Editing a minibinder against a RelE family toxin

The target was the RelE family toxin component of a bacterial toxin-antitoxin system.

Target sequence: MNMKVVYSEVVESFIQKINSNDSGRLARTKEFFESYGFQIGPKYIKKIRESLWELRTGKIRLFLYIKGNIAFGVHILYKKSQKLPKKDIKLAVKRSETI

Starting binder sequence: MPEEIVERLKGMTAEEAIIYLIEEAERINREARRRERAEVVFRQPEEGEEKLKLDLHIKRGGRTILTLRISLPEDEPPEVEVEEEE

Computed backbone of the complex, before any changes:
């Protein structure tokens, strides 16, 4: 099933500032998700809570709020530990409330 | 081009408009005319704002040359502002 990913202005700004290897890897993972949706599997996509998912590629974690076939990229970070910080989850949830 | 987008947005729901704008950006990027590229982003509402907003940026050489700002109300036609760069 085809998904459409759209980034917030804040997420887009972050992506423009990271190195090209990481941004390239993210772009390829995004396209993989757009083409196959959730079939790409738990290596790449993991549920956080209702409608909110984590797209994973290397050290990058991208929070997606998914409504229908549109995935809204609301928050992005470099993961520095095995657990996502609670503050980043709360921020992603808060940003999703306006969608 | 902006007139065509504004006309096509009439009568769309917010969800239809988002998909249309993403697909229009993909078409522009596939054609790559005049080294133009398109980018769609959404903006979080600021305090006091109620509507989801999208920007369609047209870029040439990495520089934005045109921005369409689209407000996406549920029960009204999308509202569009056009901002051209020199």
């Amino acid at each position: 099933m085809n998904m459409k990913v759209v980034y917030s202005e804040v997420v887009e700004s972050f992506i423009q500032k990271i190195n090209s290897n990481d941004s390239g890897r993210l772009a390829r993972t995004k396209e993989f998700f757009e083409s196959y949706g959730f079939q790409i599997g738990p290596k790449y996509i993991k549920k956080i809570r209702e409608s909110l998912w984590e797209l994973r590629t290397g050290k990058i974690r991208l929070f997606l709020y998914i409504k229908g076939n549109i995935a809204f990229g609301v928050h992005i970070l470099y993961k520095k530990s095995q657990k996502l910080p609670k503050k980043d989850i709360k921020l992603a949830v808060k940003r999703s409330e306006t969608i | 081009m902006p007139e065509e987008i504004v006309e096509r947005l009439k009568g769309m729901t917010a969800e239809e408009a988002i998909i249309y704008l993403i697909e229009e950006a993909e078409r522009i990027n596939r054609e790559a005319r005049r080294r133009e590229r398109a980018e769609v982003v959404f903006r979080q509402p600021e305090e006091g704002e109620e509507k989801l907003k999208l920007d369609l940026h047209i870029k040439r050489g990495g520089r934005t040359i045109l921005t369409l700002r689209i407000s996406l109300p549920e029960d009204e036609p999308p509202e569009v502002e056009v901002e051209e760069e020199e």

All structures, and each edit's effect on binding, were computed rather than measured.

The first mutant carried I18V, in the binder's second helix, and was predicted to be tolerated. Ile18 had rested against target Ile70 and Phe72, while the shorter valine reached only Ile70. A new salt bridge from binder Glu15 to target Lys67 may have offset the loss. The starting sequence remained the working design.

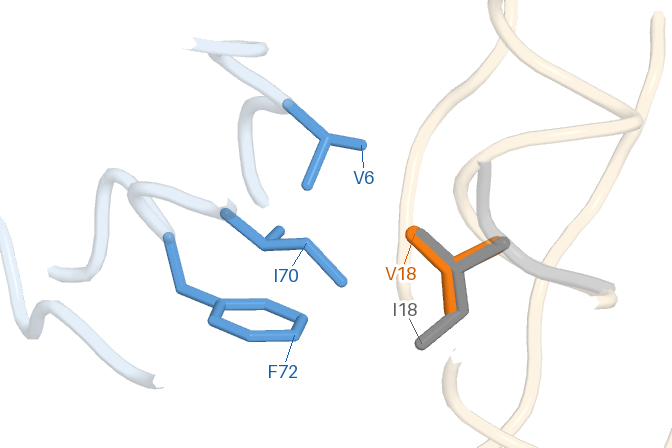
I18V is shown near target Val6, Ile70 and Phe72, with the old side chain gray, the new one orange and target residues blue. Only one of the repeated predictions is pictured each time, with dashes for its possible hydrogen bonds; the discussion ignores those that don't recur across predictions.

F42I, in the first strand, was predicted to bind far worse and was discarded. Binder Phe42 had nestled among target Val6, Tyr7, Ser8, Phe72, Gly73 and Ile99, its backbone hydrogen-bonded to those of Tyr7 and Glu9. Isoleucine preserved the backbone pairing but missed Gly73 and Ile99. Binder Gln44 also lost its hydrogen bond to target Arg95, and binder Leu52 left target Phe72. A short, branched side chain apparently could not fill the ring's space.

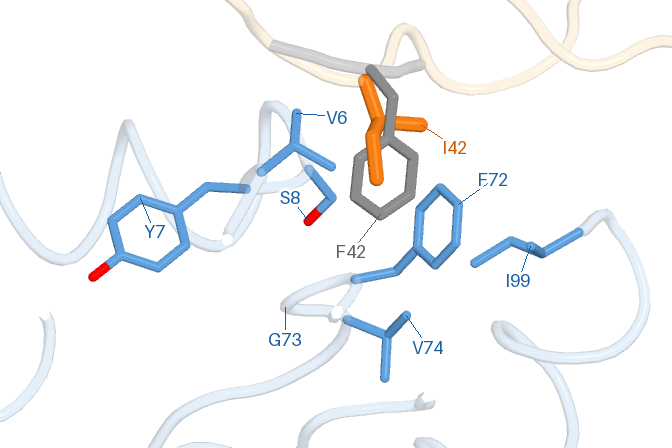
F42I is shown among target Val6, Tyr7, Ser8, Phe72, Gly73 and Ile99.

With E26Q, in the second helix, predicted affinity held steady. Binder Glu26 had formed a salt bridge with target Lys4 while lying near the like-charged target Glu34. Neutral glutamine hardly engaged either, and binder Glu23 bridged to Lys4 instead, plausibly compensating. The edit was not kept.

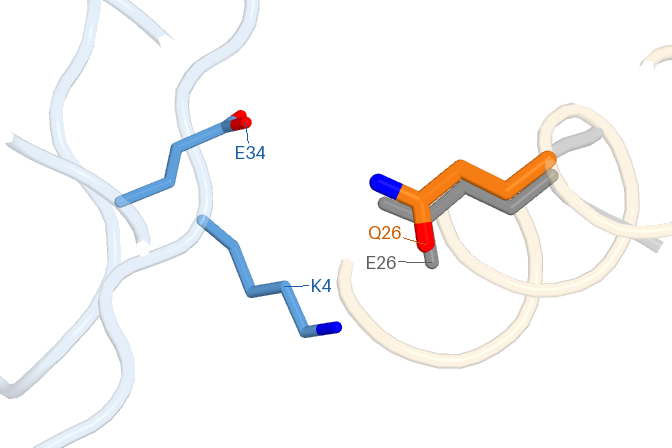
E26Q is shown beside target Lys4 and Glu34.

A mutant combining D55F, in the second strand, with the loop edit P73L ranked higher and became the working design. Binder Asp55 had placed a negative charge near target Glu9, whereas phenylalanine was uncharged and only grazed it. Binder position 73 had no lasting target contact before or after, and Leu52 loosened from target Phe72. Relief of repulsion was a likely explanation, although the edits were not tested separately.

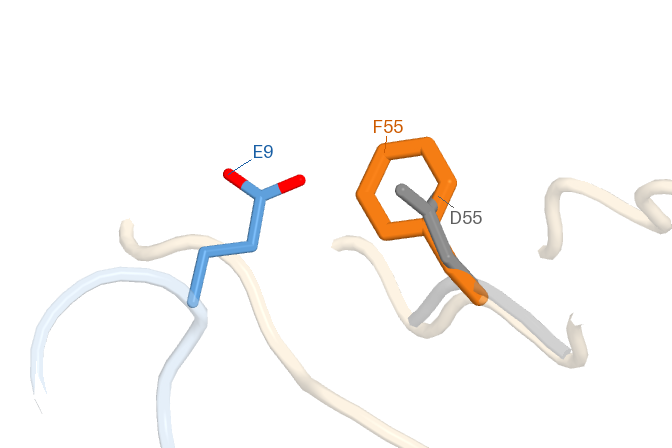
D55F is shown beside target Glu9.

Pairing V41T, in the first strand, with Q44P, in the following loop, left the ranking about the same, and neither was retained. Threonine, similar in shape to valine, still lay against target Glu9 and Glu12. Proline gave up the glutamine's hydrogen bonds to target Thr98 and the Arg95 backbone, while binder Phe55 settled against target Glu9. Those bonds seemed dispensable in this combination.

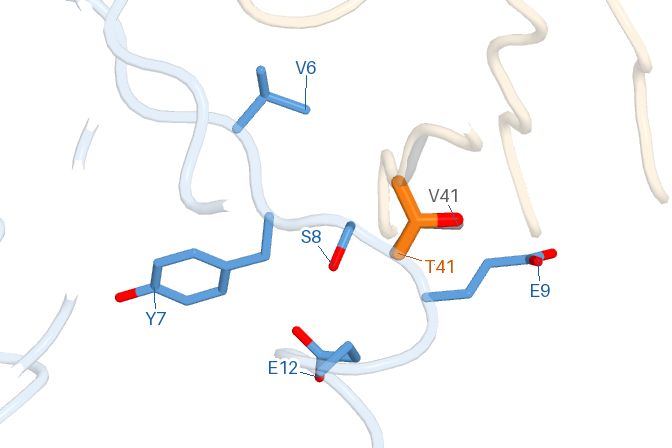
V41T is shown with target Val6, Tyr7, Ser8, Glu9 and Glu12.

L52G, in the second strand, was expected to reduce affinity and was dropped. Binder Leu52 had only brushed target Phe72, and glycine scarcely met target Thr98. Elsewhere, binder Gln44 and Pro45 lost their packing against target Arg95 and Thr98, and binder Lys59 replaced Arg43 in a salt bridge with target Glu9. Flexible glycine, lacking a hydrophobic side chain, may have left the neighboring loop poorly supported.

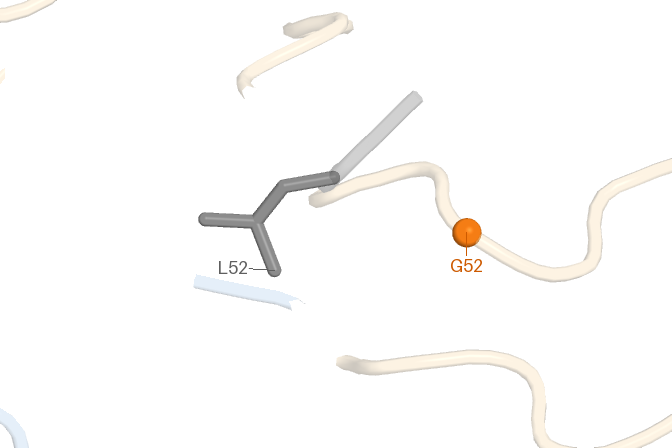
L52G is shown with the old binder overlaid on the new pose and no target residue near enough to draw.

Predicted affinity fell when I22L, in the second helix, accompanied F42Y, so both were set aside. Leucine preserved the contacts with target Lys4 and Val6. Tyrosine kept most of the phenylalanine's contacts, but hydrogen-bonded to the backbone of target Gly73 instead of packing against it. New contacts from binder Glu15 and Leu72 did not rescue the mutant. Burying a hydroxyl may have been costly, though I22L could also have contributed.

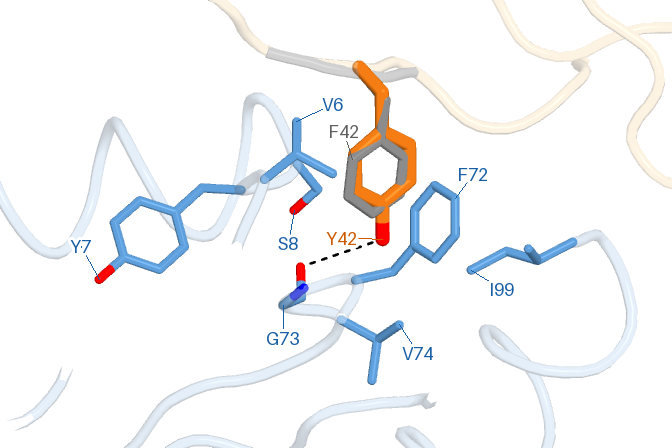
F42Y is shown among target Val6, Tyr7, Ser8, Phe72, Gly73 and Ile99.

The loop edit E74W was predicted to be neutral and was not adopted. Binder Glu74 had formed a salt bridge with target Lys67, whereas tryptophan lay against Lys67, Phe72 and Ile99. Binder Glu15 and Leu52 gained contacts too. The added packing may simply have balanced the lost charge pair.

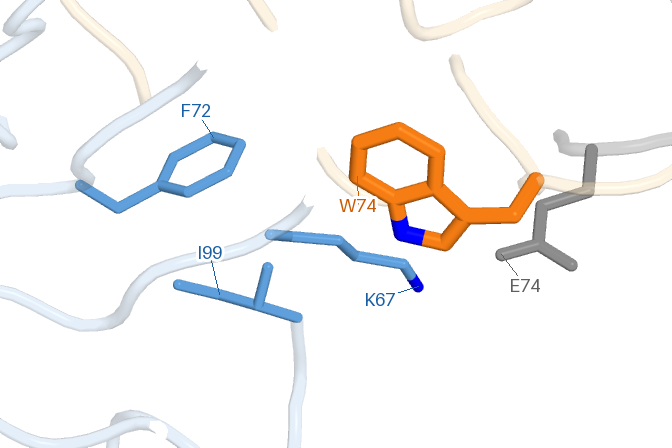
E74W is shown with target Lys67, Phe72 and Ile99.

The mutant carrying L52Q and K59R, both in the second strand, ranked lower and was rejected. Binder Gln52, like the earlier glycine, traded faint contact with target Phe72 for faint contact with Thr98. Binder Lys59 had skimmed target Gln16, and arginine instead formed a salt bridge with target Glu9 as binder Arg43 lost its own. The L52G result made the missing leucine a plausible cause, without clearing K59R.

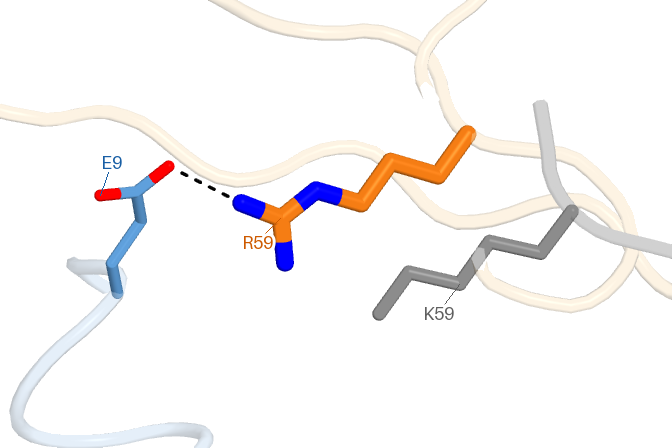
K59R is shown near target Glu9, with the old binder overlaid on the new pose.

F55N, in the second strand, was expected to enhance affinity and joined P73L in the working design. Where phenylalanine had made only glancing contact with target Glu9, asparagine formed a hydrogen bond. Its neutral amide can donate to a carboxylate, which the original aspartate would repel. Binder Pro45 also gained a backbone hydrogen bond to target Thr98 and binder Leu52 returned to target Phe72, although binder Arg43 lost its salt bridge with Glu9.

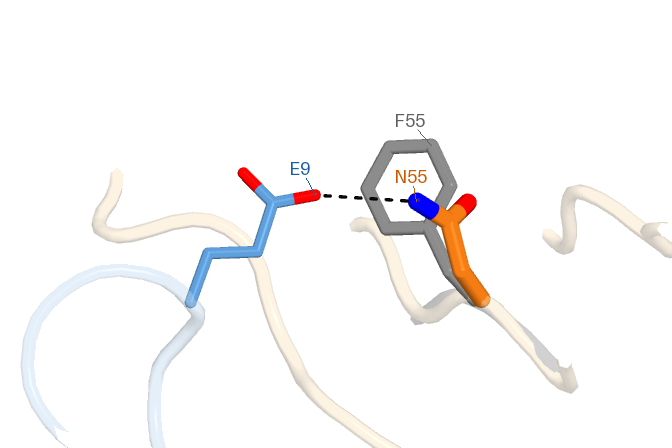
F55N is shown beside target Glu9.

I22A, in the second helix, ranked level with this new working design and was not carried forward. Binder Ile22 had leaned on target Lys4 and Val6, which alanine could scarcely reach, while binder Glu15 gained contact with target Ile70. Bulk at position 22 appeared to matter little, hinting that tyrosine had been the problem in the I22L and F42Y pair.

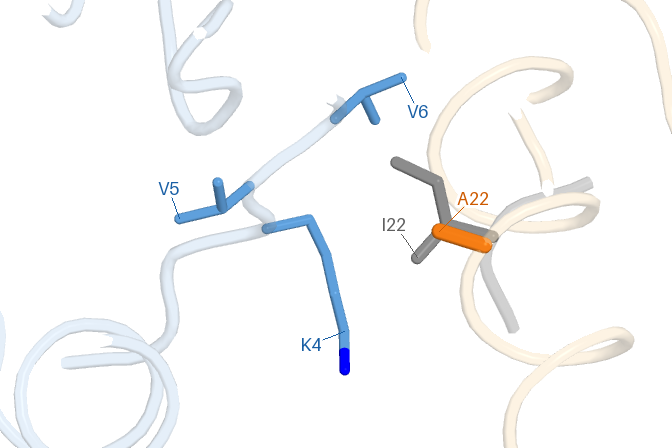
I22A is shown with target Lys4, Val5 and Val6.

Predicted affinity was essentially unchanged by E39I, in the first strand. Binder Glu39 had sat near the like-charged target Glu12, and isoleucine replaced that pairing with a packing contact. The contacts did not explain why this brought no benefit. The working design kept glutamate.

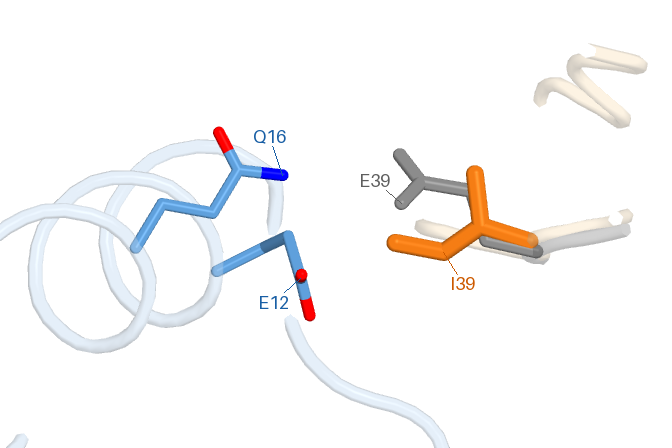
E39I is shown near target Glu12 and Gln16.

N55H was predicted to bind about as well as the working design, which stayed as it was. Histidine preserved the asparagine's hydrogen bond from the second strand to target Glu9, suggesting that either donor suited this acidic neighbor.

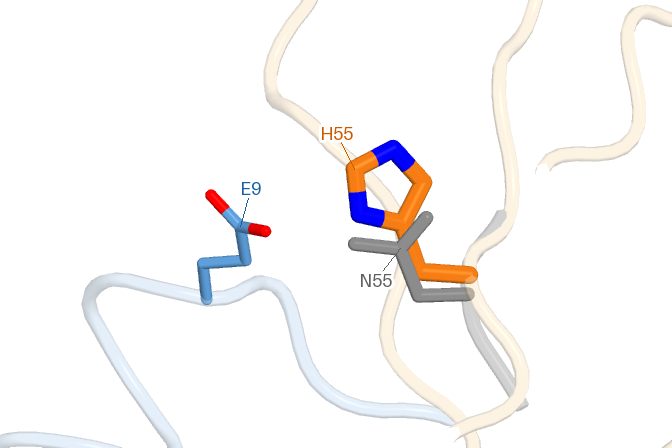
N55H is shown beside target Glu9.

The first-strand edit V41Y was predicted to be tolerated but was not kept. Valine had touched target Glu9 and Glu12, and tyrosine touched only Glu9. Binder Asn55 also lost its hydrogen bond to Glu9, a caution against crediting that bond alone for the earlier gain.

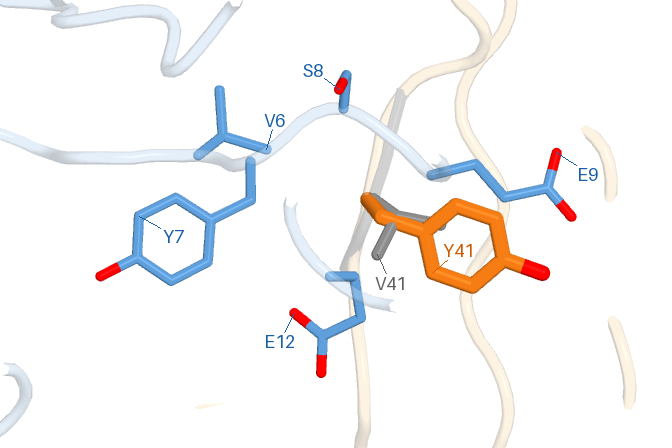
V41Y is shown with target Val6, Tyr7, Ser8, Glu9 and Glu12.

With F42L, predicted affinity fell sharply, and phenylalanine stayed. Leucine maintained the first strand's backbone pairing and touched target Ser8 and Phe72, but lost the packing against Val6, Tyr7, Gly73 and Ile99. Hydrogen bonds from binder Gln44 and Pro45 to target Thr98, and from binder Asn55 to target Glu9, also disappeared. As with isoleucine, hydrophobicity seemed insufficient without the ring's size and flat shape.

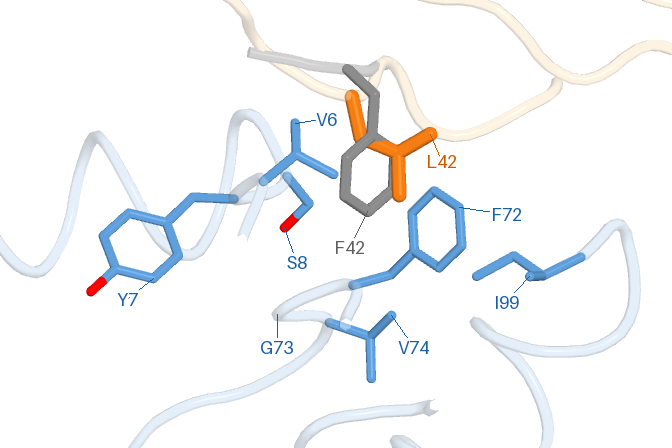
F42L is shown among target Val6, Tyr7, Ser8, Phe72, Gly73 and Ile99.

E26N made little difference to the ranking and was left out. Asparagine gave up the salt bridge to target Lys4 and had no persistent target contact. On the same binder helix, Glu23 again took over the bridge and Ile19 moved against Lys4, so the charge at position 26 looked replaceable.

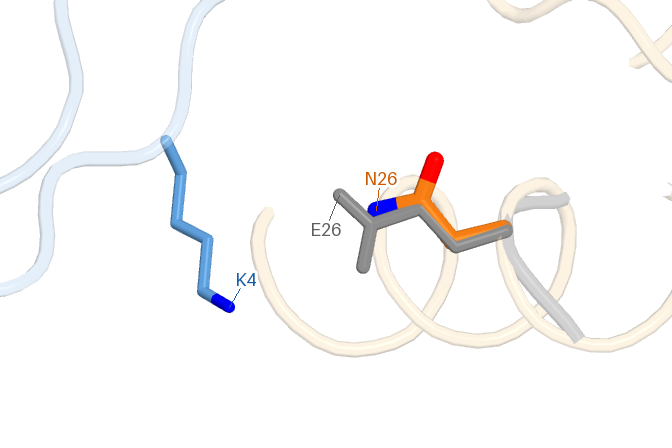
E26N is shown beside target Lys4.

Together, P2A in the first helix and V40A in the first strand were expected to preserve affinity. Binder position 2 made no stable target contact in either form, and position 40 only skirted target Val6 and Tyr7, so there was probably little to lose. Neither edit was adopted.

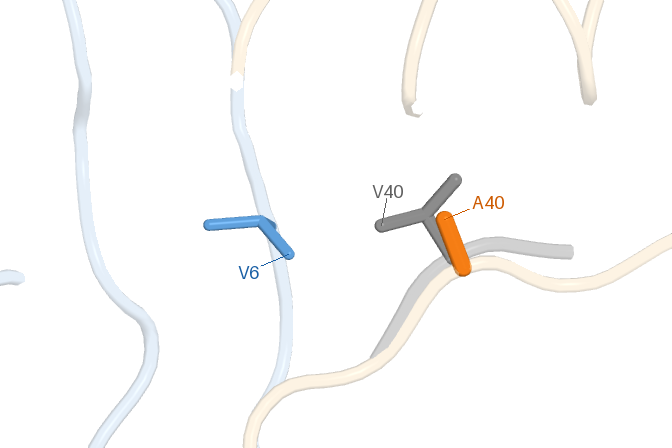
V40A is shown near target Val6.

E26F was predicted to be severely damaging and was discarded. The ring replaced the glutamate's salt bridge with packing against target Lys4 and Glu34. Binder Ile22 now met target Ile70 and Phe72, while binder Ile18, Val41 and Phe42 lost contact with target Ile70, Glu12 and Gly73, respectively. Since glutamine and asparagine had been tolerated, the likely cause was a bulky hydrophobic group beside charged residues shifting the binder's position.

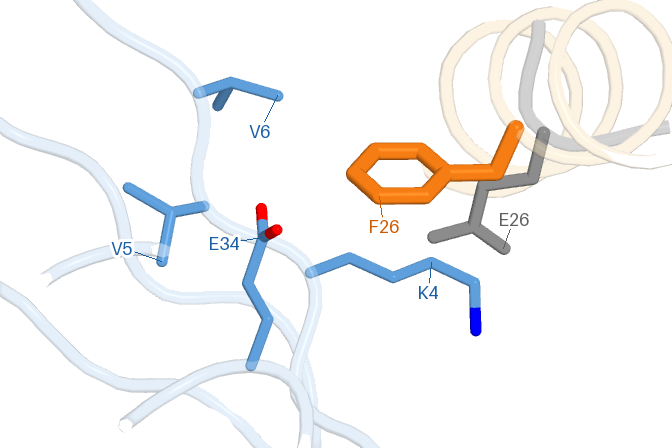
E26F is shown with target Lys4, Val5, Val6 and Glu34, with the old binder overlaid on the new pose.

P45N, in the loop after the first strand, was predicted to bind worse and was not retained. Proline had lain against target Thr98 and Ile99, with a backbone hydrogen bond to Thr98. Asparagine still touched Thr98 and bonded to its backbone, but lost Ile99. Binder Gln44 gained contact with target Ser8 while losing its hydrogen bonds to Arg95 and Thr98. Proline's rigid, nonpolar ring may have held this loop in place.

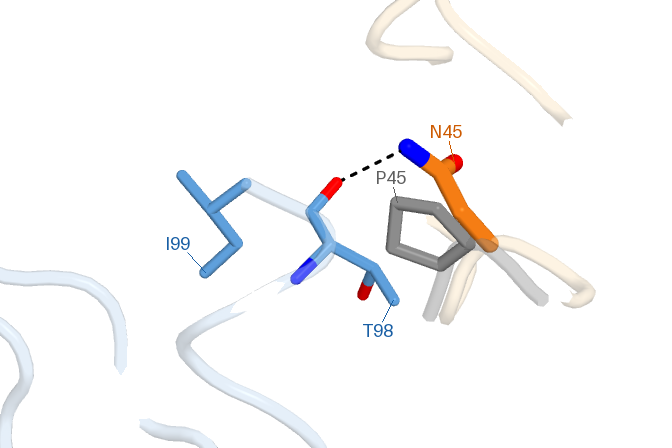
P45N is shown with target Thr98 and Ile99.

The best design overall was the working design produced by F55N, which differed from the start by D55N and P73L. It ranked far higher than the starting binder, and its interface was predicted with confidence.

Final binder sequence: MPEEIVERLKGMTAEEAIIYLIEEAERINREARRRERAEVVFRQPEEGEEKLKLNLHIKRGGRTILTLRISLLEDEPPEVEVEEEE

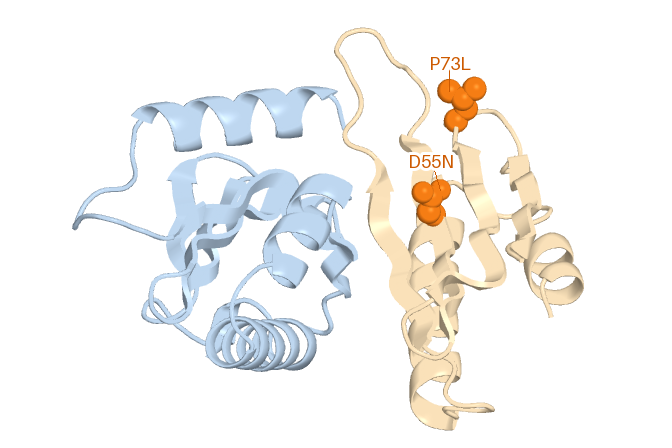
The final complex is shown with the target pale blue, the binder pale orange and the side chains changed by D55N and P73L as orange spheres.

Against this target, the predictions favored an interface anchored by phenylalanine at binder position 42, with its backbone paired to target Tyr7 and Glu9 and its ring reaching Val6, Phe72, Gly73 and Ile99. Around that anchor, they favored proline at binder position 45 against target Thr98 and Ile99, and leucine at 52 near target Phe72. Opposite target Glu9, binder position 55 did best with a hydrogen-bond donor such as asparagine or histidine. Binder Leu73 was carried along, but its own contribution was never isolated.

Binder positions 18, 22, 39, 41, 44 and 74 accepted the replacements tried without predicted gain, and position 26 accepted glutamate or a neutral amide near target Lys4. The predictions argued most strongly against aliphatic replacements for binder Phe42 and against phenylalanine at 26. They also disfavored giving up Pro45 or Leu52 and, less certainly because the evidence came from paired edits, tyrosine at 42 or a negative charge at 55.